Side-chain changes in a nanobody against a DUF4258 domain-containing protein

The target, a DUF4258 domain-containing protein from a Verrucomicrobiota bacterium: MKPVYFSHHVAQRMIERGTNRQELERAIRHGRQVPAKAGKVAFRLNLRFEQIWKGKYYGTKQVMAVVSEKADRFVVVTALTFYF

The starting nanobody: QVQLVESGGGSVQAGGSLRLSCAASGSISSIDILAWFRQAPGKGREGVAVINDDPAYRDAVKGRFTISQDNAKNTLYLQMNSLKPEDTAMYYCAAIDLDNVPDSGDFEDQVNYWGQGTQVTVSS

Modelled complex:
Amino acid sequence: MKPVYFSHHVAQRMIERGTNRQELERAIRHGRQVPAKAGKVAFRLNLRFEQIWKGKYYGTKQVMAVVSEKADRFVVVTALTFYF
Amino acid sequence: QVQLVESGGGSVQAGGSLRLSCAASGSISSIDILAWFRQAPGKGREGVAVINDDPAYRDAVKGRFTISQDNAKNTLYLQMNSLKPEDTAMYYCAAIDLDNVPDSGDFEDQVNYWGQGTQVTVSS
Repeated sequence: MKPVYFSHHVAQRMIERGTNRQELERAIRHGRQVPAKAGKVAFRLNLRFEQIWKGKYYGTKQVMAVVSEKADRFVVVTALTFYF
Repeated sequence: QVQLVESGGGSVQAGGSLRLSCAASGSISSIDILAWFRQAPGKGREGVAVINDDPAYRDAVKGRFTISQDNAKNTLYLQMNSLKPEDTAMYYCAAIDLDNVPDSGDFEDQVNYWGQGTQVTVSS
């Protein structure tokens, strides 16, 4: 398994979007791989959420890690969240 | 730049069906993710369905709504069956370019391009 690298910039973005390293690593290791352009790959995972986020209730949070795959590592270039 | 134009909205009685379309044009090769959002009067905009190979849905619409796309026509669809009054909202098409996601923590703010919206009204 390739190690997963997170830059300081991505770590800040993860906090702003309500996700964390553990959730994104779970998406990379156990989530669904989906296509992305230009030598990138994305991994997504639906998580039971059943909580309030910014004043609204959501049952599910989907996290997505967008990674650049290197010979020896995954480099997370951005992270997205969807609240359903 | 990408333009998104929704159509197919209208008024229908509860239990009815509608199919929404979203025509994409411009530099569409940059788009990785397509989605439908909706906004009811007096409420915030919420995600309904998203597709980037496989679909994902809001719990309230699972089993009733189907998101799909036709790459040959550059068109995103939302098939809405068994419509309920609580589905009444303005429905928006949304597109995300994974290389250009805005620097924001809000789900809605991750969207690069929005359509103008199409109204869906479901009467009881």

The site lay mostly on the target's strands, where Met64, Val66, Leu80, Phe82 and Phe84 offered nonpolar surface and Arg32, Lys37, Lys40, Arg44 and Lys56 carried positive charge. A helix added Arg17. Numbering ran sequentially along each chain, without an antibody scheme. All structures and shifts in binding were computed, not measured. Each mutant was built on, and compared with, the baseline, the best nanobody so far.

The first mutant had phenylalanine in place of Asp53 in CDR2, with methionine for Leu98 and threonine for Ser104 in CDR3. Its binding outlook was likely neutral. Asp53 had formed a salt bridge with target Arg32, Leu98 had rested against target Val66 and Leu80, and Ser104's backbone had hydrogen-bonded to target Arg17. The mutant could not be placed reliably, leaving the tie unexplained, and the baseline stayed.

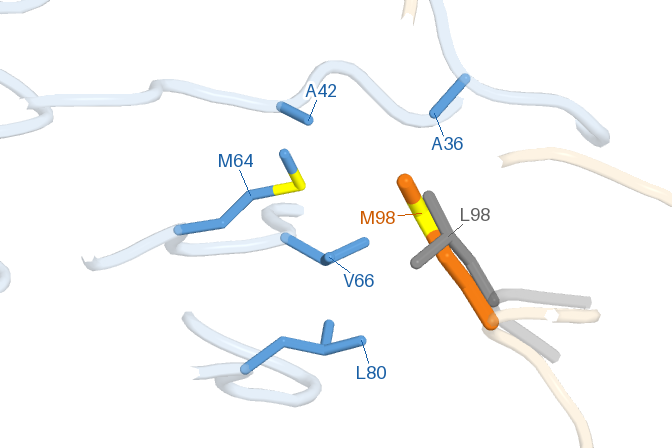
Methionine in place of Leu98 near target Met64, Val66 and Leu80, with the old side chain gray, the new one orange and target residues blue. These views use one predicted model apiece and draw its polar contacts as dashes; some don't hold up in repeat predictions, and the text doesn't count them.

Our model estimated that glutamate in place of Asp99, with histidine for Phe107, diminished binding. In CDR3, Asp99 had paired with target Lys37 and Lys40, and Phe107 had lain against target Phe82 and Tyr83. No dependable pose emerged, though a more polar ring may have suited those aromatics less.

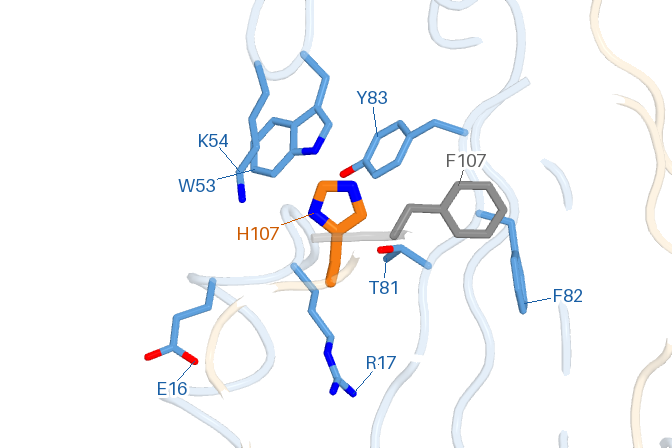
Histidine in place of Phe107 near target Phe82 and Tyr83.

With leucine in place of Ala56 and glutamine for Asp99, the predicted interaction gained strength over the baseline. In CDR2, alanine had only grazed the target, whereas leucine reached its Asn46, Thr60, Gln62 and Phe84. Gln99 traded salt bridges for a hydrogen bond to the backbone of target Lys37, which also lost its pairing with binder Asp97. The added packing plausibly outweighed these losses, and both changes were kept.

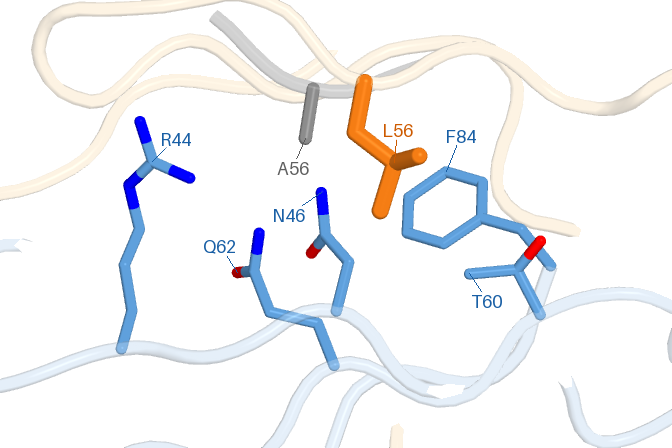
Leucine in place of Ala56 among target Asn46, Thr60, Gln62 and Phe84.

As for lysine in place of Leu56 and arginine for Gln110, predicted binding suffered badly. No trustworthy pose was found. Leu56 had packed near target Arg44, and Gln110, in CDR3, against target Arg17, so both new positive charges may have met repulsion.

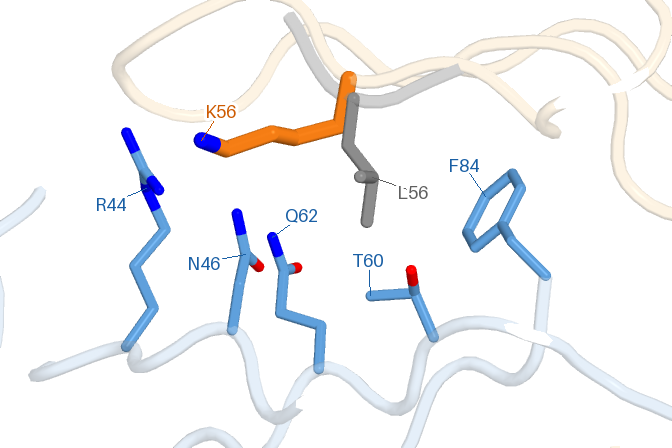
Lysine in place of Leu56, laid onto the earlier pose, near target Arg44 and Phe84.

Checked in silico, leucine in place of Tyr57 with serine for Gln99 looked like a wash. Either residue at 57 only brushed target Phe84, and Ser99 gave up the hydrogen bond to target Lys37. Neither old contact seemed to matter much, and the baseline was unchanged.

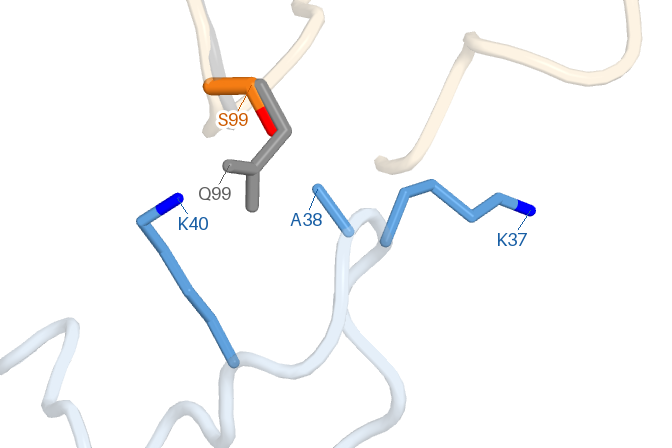
Serine in place of Gln99 near target Lys37, Ala38 and Lys40.

For glutamate in place of Asp54, glycine for Ser104 and tyrosine for Gln110, the binding outlook was likely positive. Tyr110 retained glutamine's contacts with target Arg17, Leu80 and the Thr81 backbone, while adding packing on Thr81 and Phe82 and a further hydrogen bond to Thr81. Gly104 preserved the backbone bond to target Arg17. Glu54 let go of target Arg32 but held Arg44, which binder Asp53 now joined. The ring's wider reach was a plausible, though not isolated, cause. All three changes entered the baseline.

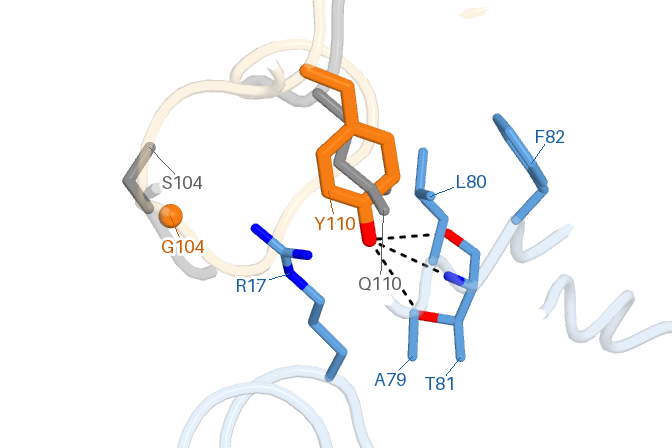
Tyrosine in place of Gln110 and glycine for Ser104, with target Arg17, Leu80, Thr81 and Phe82.

Asparagine in place of both Val50 and Arg58, in CDR2, was estimated to diminish binding. Asn58 removed a positive charge from beside target Lys56, but Asn50 set a polar amide against target Phe84, where valine had been. Binder Asp53 and Glu54 also lost their salt bridges to target Arg44, perhaps outweighing any relief.

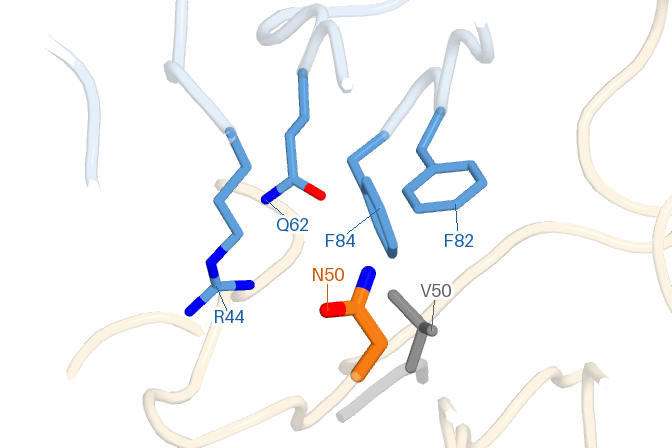
Asparagine in place of Val50 near target Arg44 and Phe84.

The mutant with tyrosine in place of Glu54 and tryptophan for Phe107 lost predicted strength against the baseline. Tyr54 lay against target Arg32 and Arg44, but neither it nor binder Asp53 made a salt bridge to Arg44. Trp107 met the same target Phe82 and Phe84 as before. The trade of charge pairing for bulk was apparently a poor one.

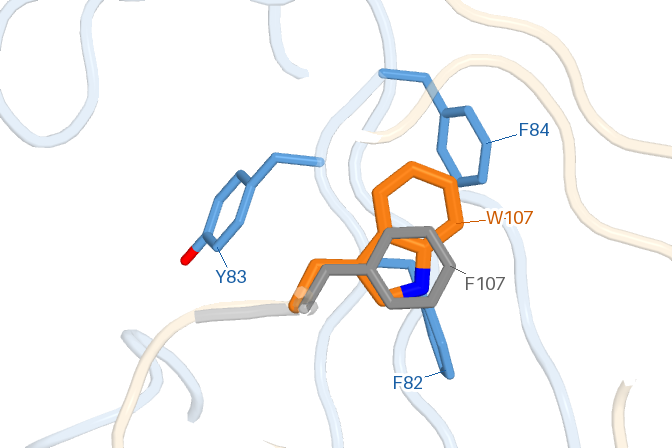
Tryptophan in place of Phe107 beside target Phe82, Tyr83 and Phe84.

With glycine in place of Pro55 and aspartate for Gln99, modelled binding improved. Gln99 had by now only leaned on target Ala38, while the restored aspartate paired with Lys37 and Lys40. Binder Ser30 and Asp32 regained target Lys37, and binder Asn52 hydrogen-bonded to target Gln62. Position 55 made no lasting contact either way, so the acid seemed the likelier cause, although glycine may have loosened CDR2. This became the baseline.

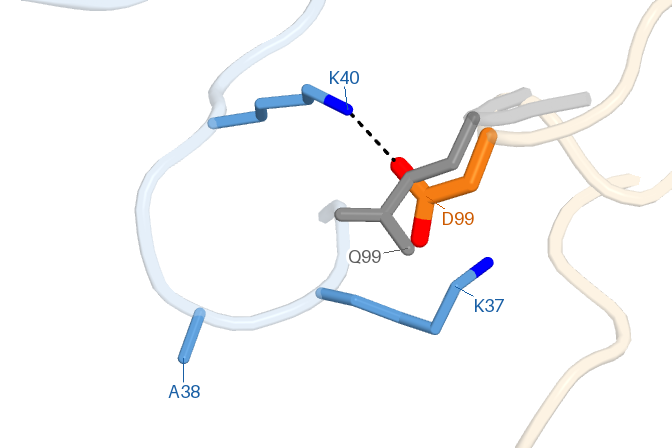
Aspartate in place of Gln99 near target Lys37 and Lys40.

Tryptophan in place of Ile33, with tyrosine for both Asp59 and Gly104, looked like a major binding downgrade in silico. In CDR1, Ile33 had touched target Met64; tryptophan spread to Val34 and Leu80 as well, but binder Leu98 lost Met64, suggesting crowding. Tyr104 exchanged the backbone bond to target Arg17 for contact with Glu16, and Tyr59 found no steady partner.

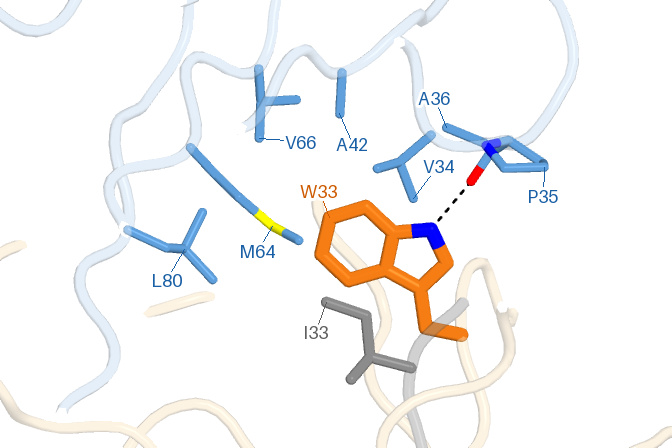
Tryptophan in place of Ile33 among target Val34, Met64 and Leu80.

Histidine in place of Leu56, with serine for Gly104, had a strongly negative binding outlook. His56 hydrogen-bonded to target Arg44, Asn46 and Gln62, while binder Asn52 lost its own bond to Gln62. The backbone bond to target Arg17 passed from position 104 to binder Gly105. Burying polar groups costs them their water, so the new bonds may not have repaid the loss of leucine.

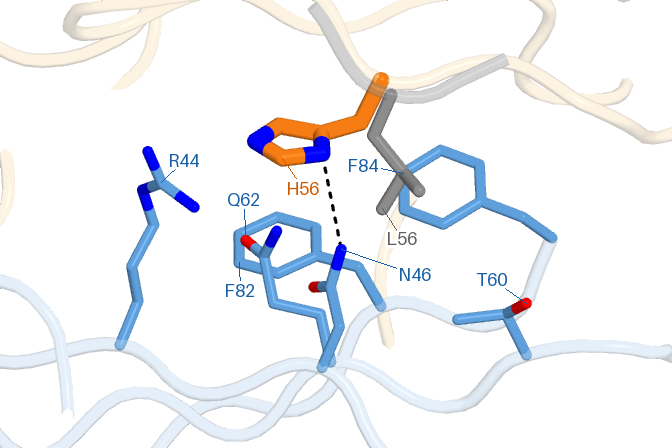
Histidine in place of Leu56 near target Arg44, Asn46, Gln62 and Phe84.

Our model estimated that glutamate in place of Ser30, with serine for both Asn52 and Phe107, sharply diminished binding. Glu30 kept the backbone bond to target Lys37. The shorter Ser52 lost asparagine's hydrogen bonds to target Arg44 and Gln62, and Ser107 could not replace a ring's packing on target Phe82 and Phe84. Either loss could have been responsible.

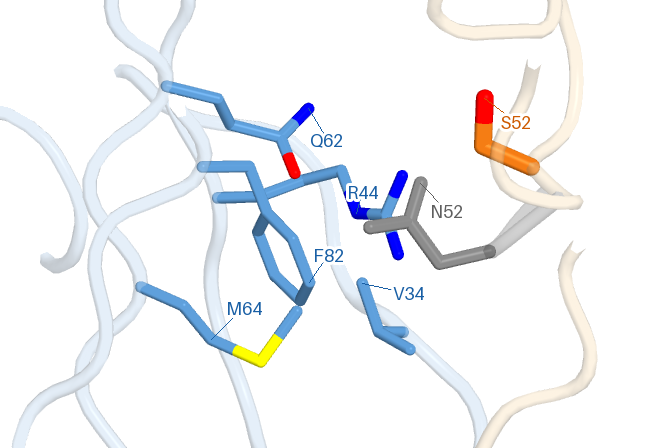
Serine in place of Asn52 near target Arg44, Gln62 and Met64.

With arginine in place of Ile33, methionine for Glu54 and serine for Pro102, the predicted interaction lost much of its strength. Arg33 brought like charge close to target Arg44, just as Met54 gave up salt bridges to Arg32 and Arg44. Ser102 lost the backbone bond to target Arg17. The whole pose shifted, plausibly because the charges no longer matched.

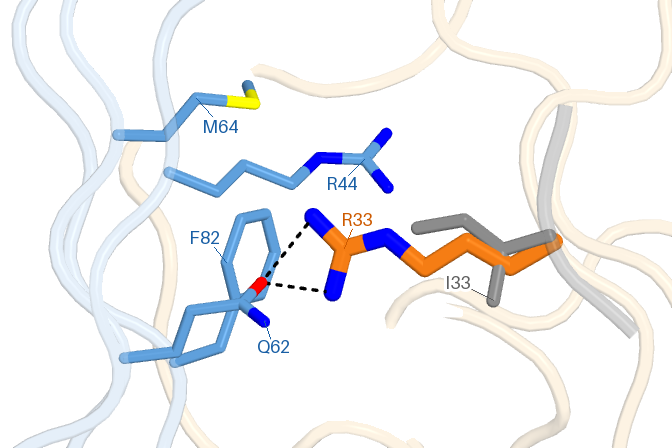
Arginine in place of Ile33 near target Arg44, Gln62 and Phe82, with the old binder laid onto the new pose.

As for leucine in place of Ile33 and phenylalanine for Pro102, computed binding suffered heavily. Leu33 still touched target Met64, and Phe102 still hydrogen-bonded through its backbone to target Arg17. The contacts did not explain the drop; isoleucine's branching or proline's rigidity may have shaped the loops.

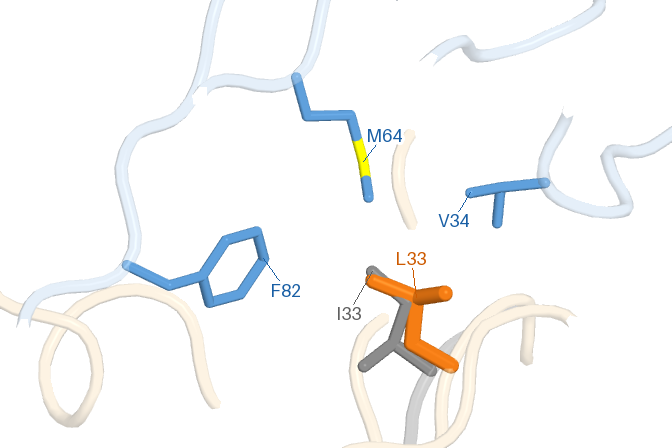
Leucine in place of Ile33 near target Val34, Met64 and Phe82.

Checked in silico, phenylalanine in place of Leu98 with lysine for Asp99 looked like a downgrade. Phe98 added target Ala36 and Ala42 to leucine's nonpolar contacts. Lys99, however, lost the salt bridges to target Lys37 and Lys40, and binder Ser30, Asp32 and Asp97 all released Lys37. Reversing the charge probably disrupted that cluster.

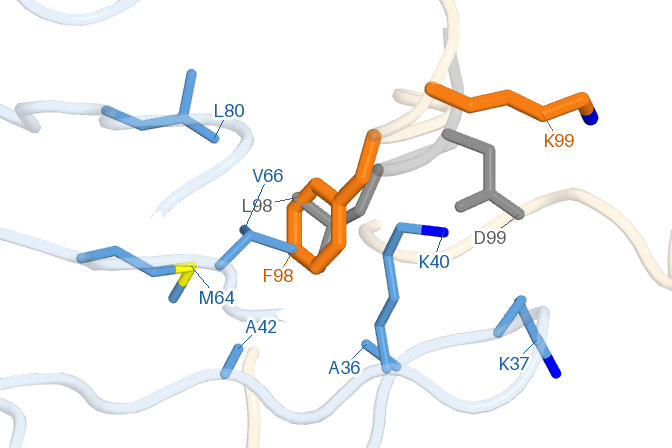
Phenylalanine in place of Leu98 and lysine for Asp99, with target Lys37, Lys40, Met64 and Val66.

For alanine in place of Arg58 and glutamate for Asp106, the binding outlook was likely positive. Ala58 took a like charge away from target Lys56 and only skimmed Phe84. In CDR3, Glu106 rested on target Lys54, where aspartate had formed a salt bridge. Reduced repulsion may have helped, though removing Arg58 had not sufficed in the double asparagine mutant. Both changes were carried forward.

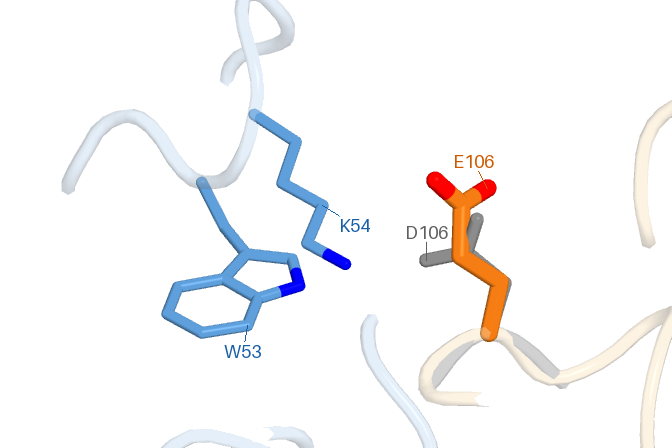
Glutamate in place of Asp106 beside target Trp53 and Lys54.

Glycine in place of Ile33, glutamate for Tyr57 and serine for Asp97 were together estimated to diminish binding greatly. The pose was too uncertain to read. The changes removed the side chain that had covered target Met64 and an acid paired with target Lys37, both plausible costs.

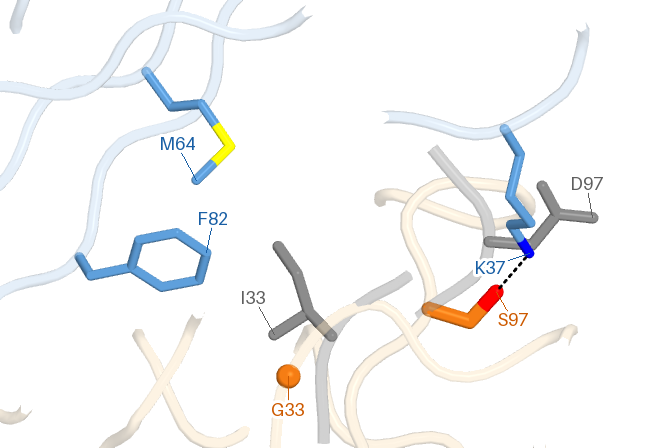
Serine in place of Asp97 and glycine for Ile33, with target Lys37, Met64 and Phe82.

The mutant with glutamate in place of Leu56 and asparagine for Ala58 lost predicted strength. Glu56 paired with target Arg44 and hydrogen-bonded to Asn46, but gave up packing on Thr60 and Gln62, and binder Asp53 lost its bridge to Arg44. Asn58, like alanine, hardly reached target Phe84. The new acid seemed merely to displace an existing partner.

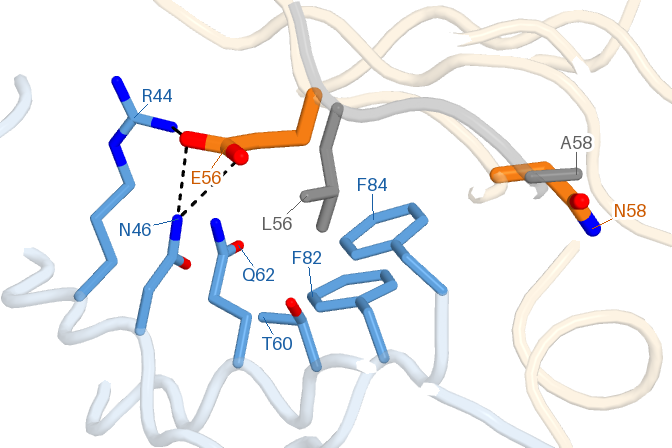
Glutamate in place of Leu56 and asparagine for Ala58, with target Arg44, Asn46 and Phe84.

With threonine in place of Asp59 and serine for Asp97, modelled binding suffered. Position 59 stayed at the fringe of the site. Ser97 lost the salt bridge to target Lys37, as did binder Asp32 and Asp99, suggesting that these acids held the lysine cooperatively.

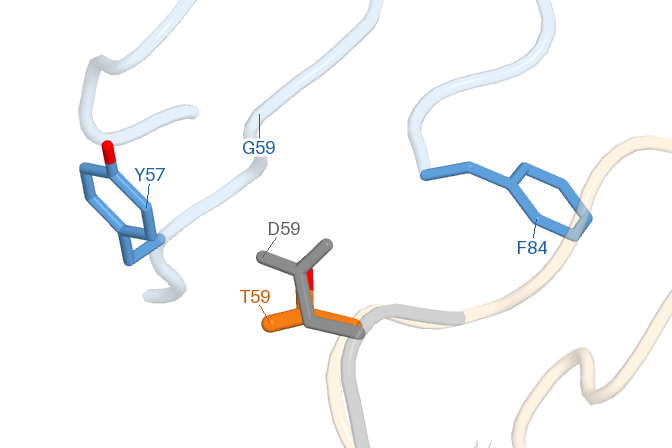
Threonine in place of Asp59 near target Tyr57, Gly59 and Phe84.

The best design overall differed from the start by Glu54, Gly55, Leu56, Ala58, Gly104, Glu106 and Tyr110. It was predicted to bind far better, with moderate confidence in its interface.

Its sequence: QVQLVESGGGSVQAGGSLRLSCAASGSISSIDILAWFRQAPGKGREGVAVINDEGLYADAVKGRFTISQDNAKNTLYLQMNSLKPEDTAMYYCAAIDLDNVPDGGEFEDYVNYWGQGTQVTVSS

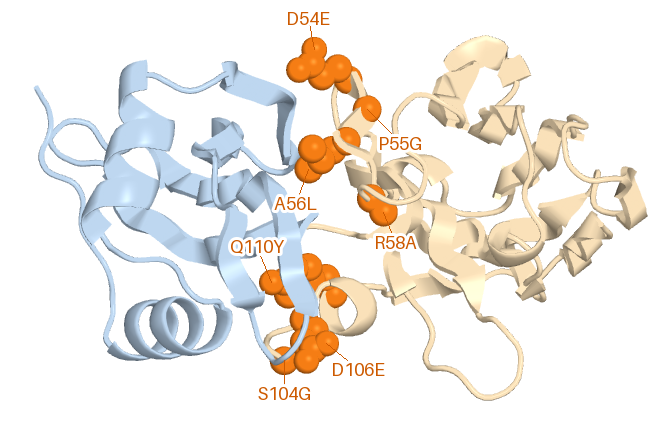
The final complex, target pale blue and binder pale orange, with side chains that differ from the start as orange spheres.

Although no change was tested alone, the predictions favored acids facing the target's positive charges: binder Asp32, Asp97 and Asp99 around target Lys37, and binder Asp53 and Glu54 toward target Arg32 and Arg44. They favored medium-sized aliphatic side chains on the strands, with binder Ile33 and Leu98 on target Met64, and binder Val50 and Leu56 on target Phe84. Binder Phe107 and Tyr110 supplied rings against target Phe82, Asn52 supplied hydrogen bonds to target Arg44 and Gln62, and the backbones of Pro102 and Gly104 held target Arg17.

The predictions went against mutants that added positive charge, made position 56 polar, or replaced Ile33, Asp97, Pro102 or Phe107. Extra contacts were no guarantee of better predicted binding, particularly when a neighboring binder residue lost its partner.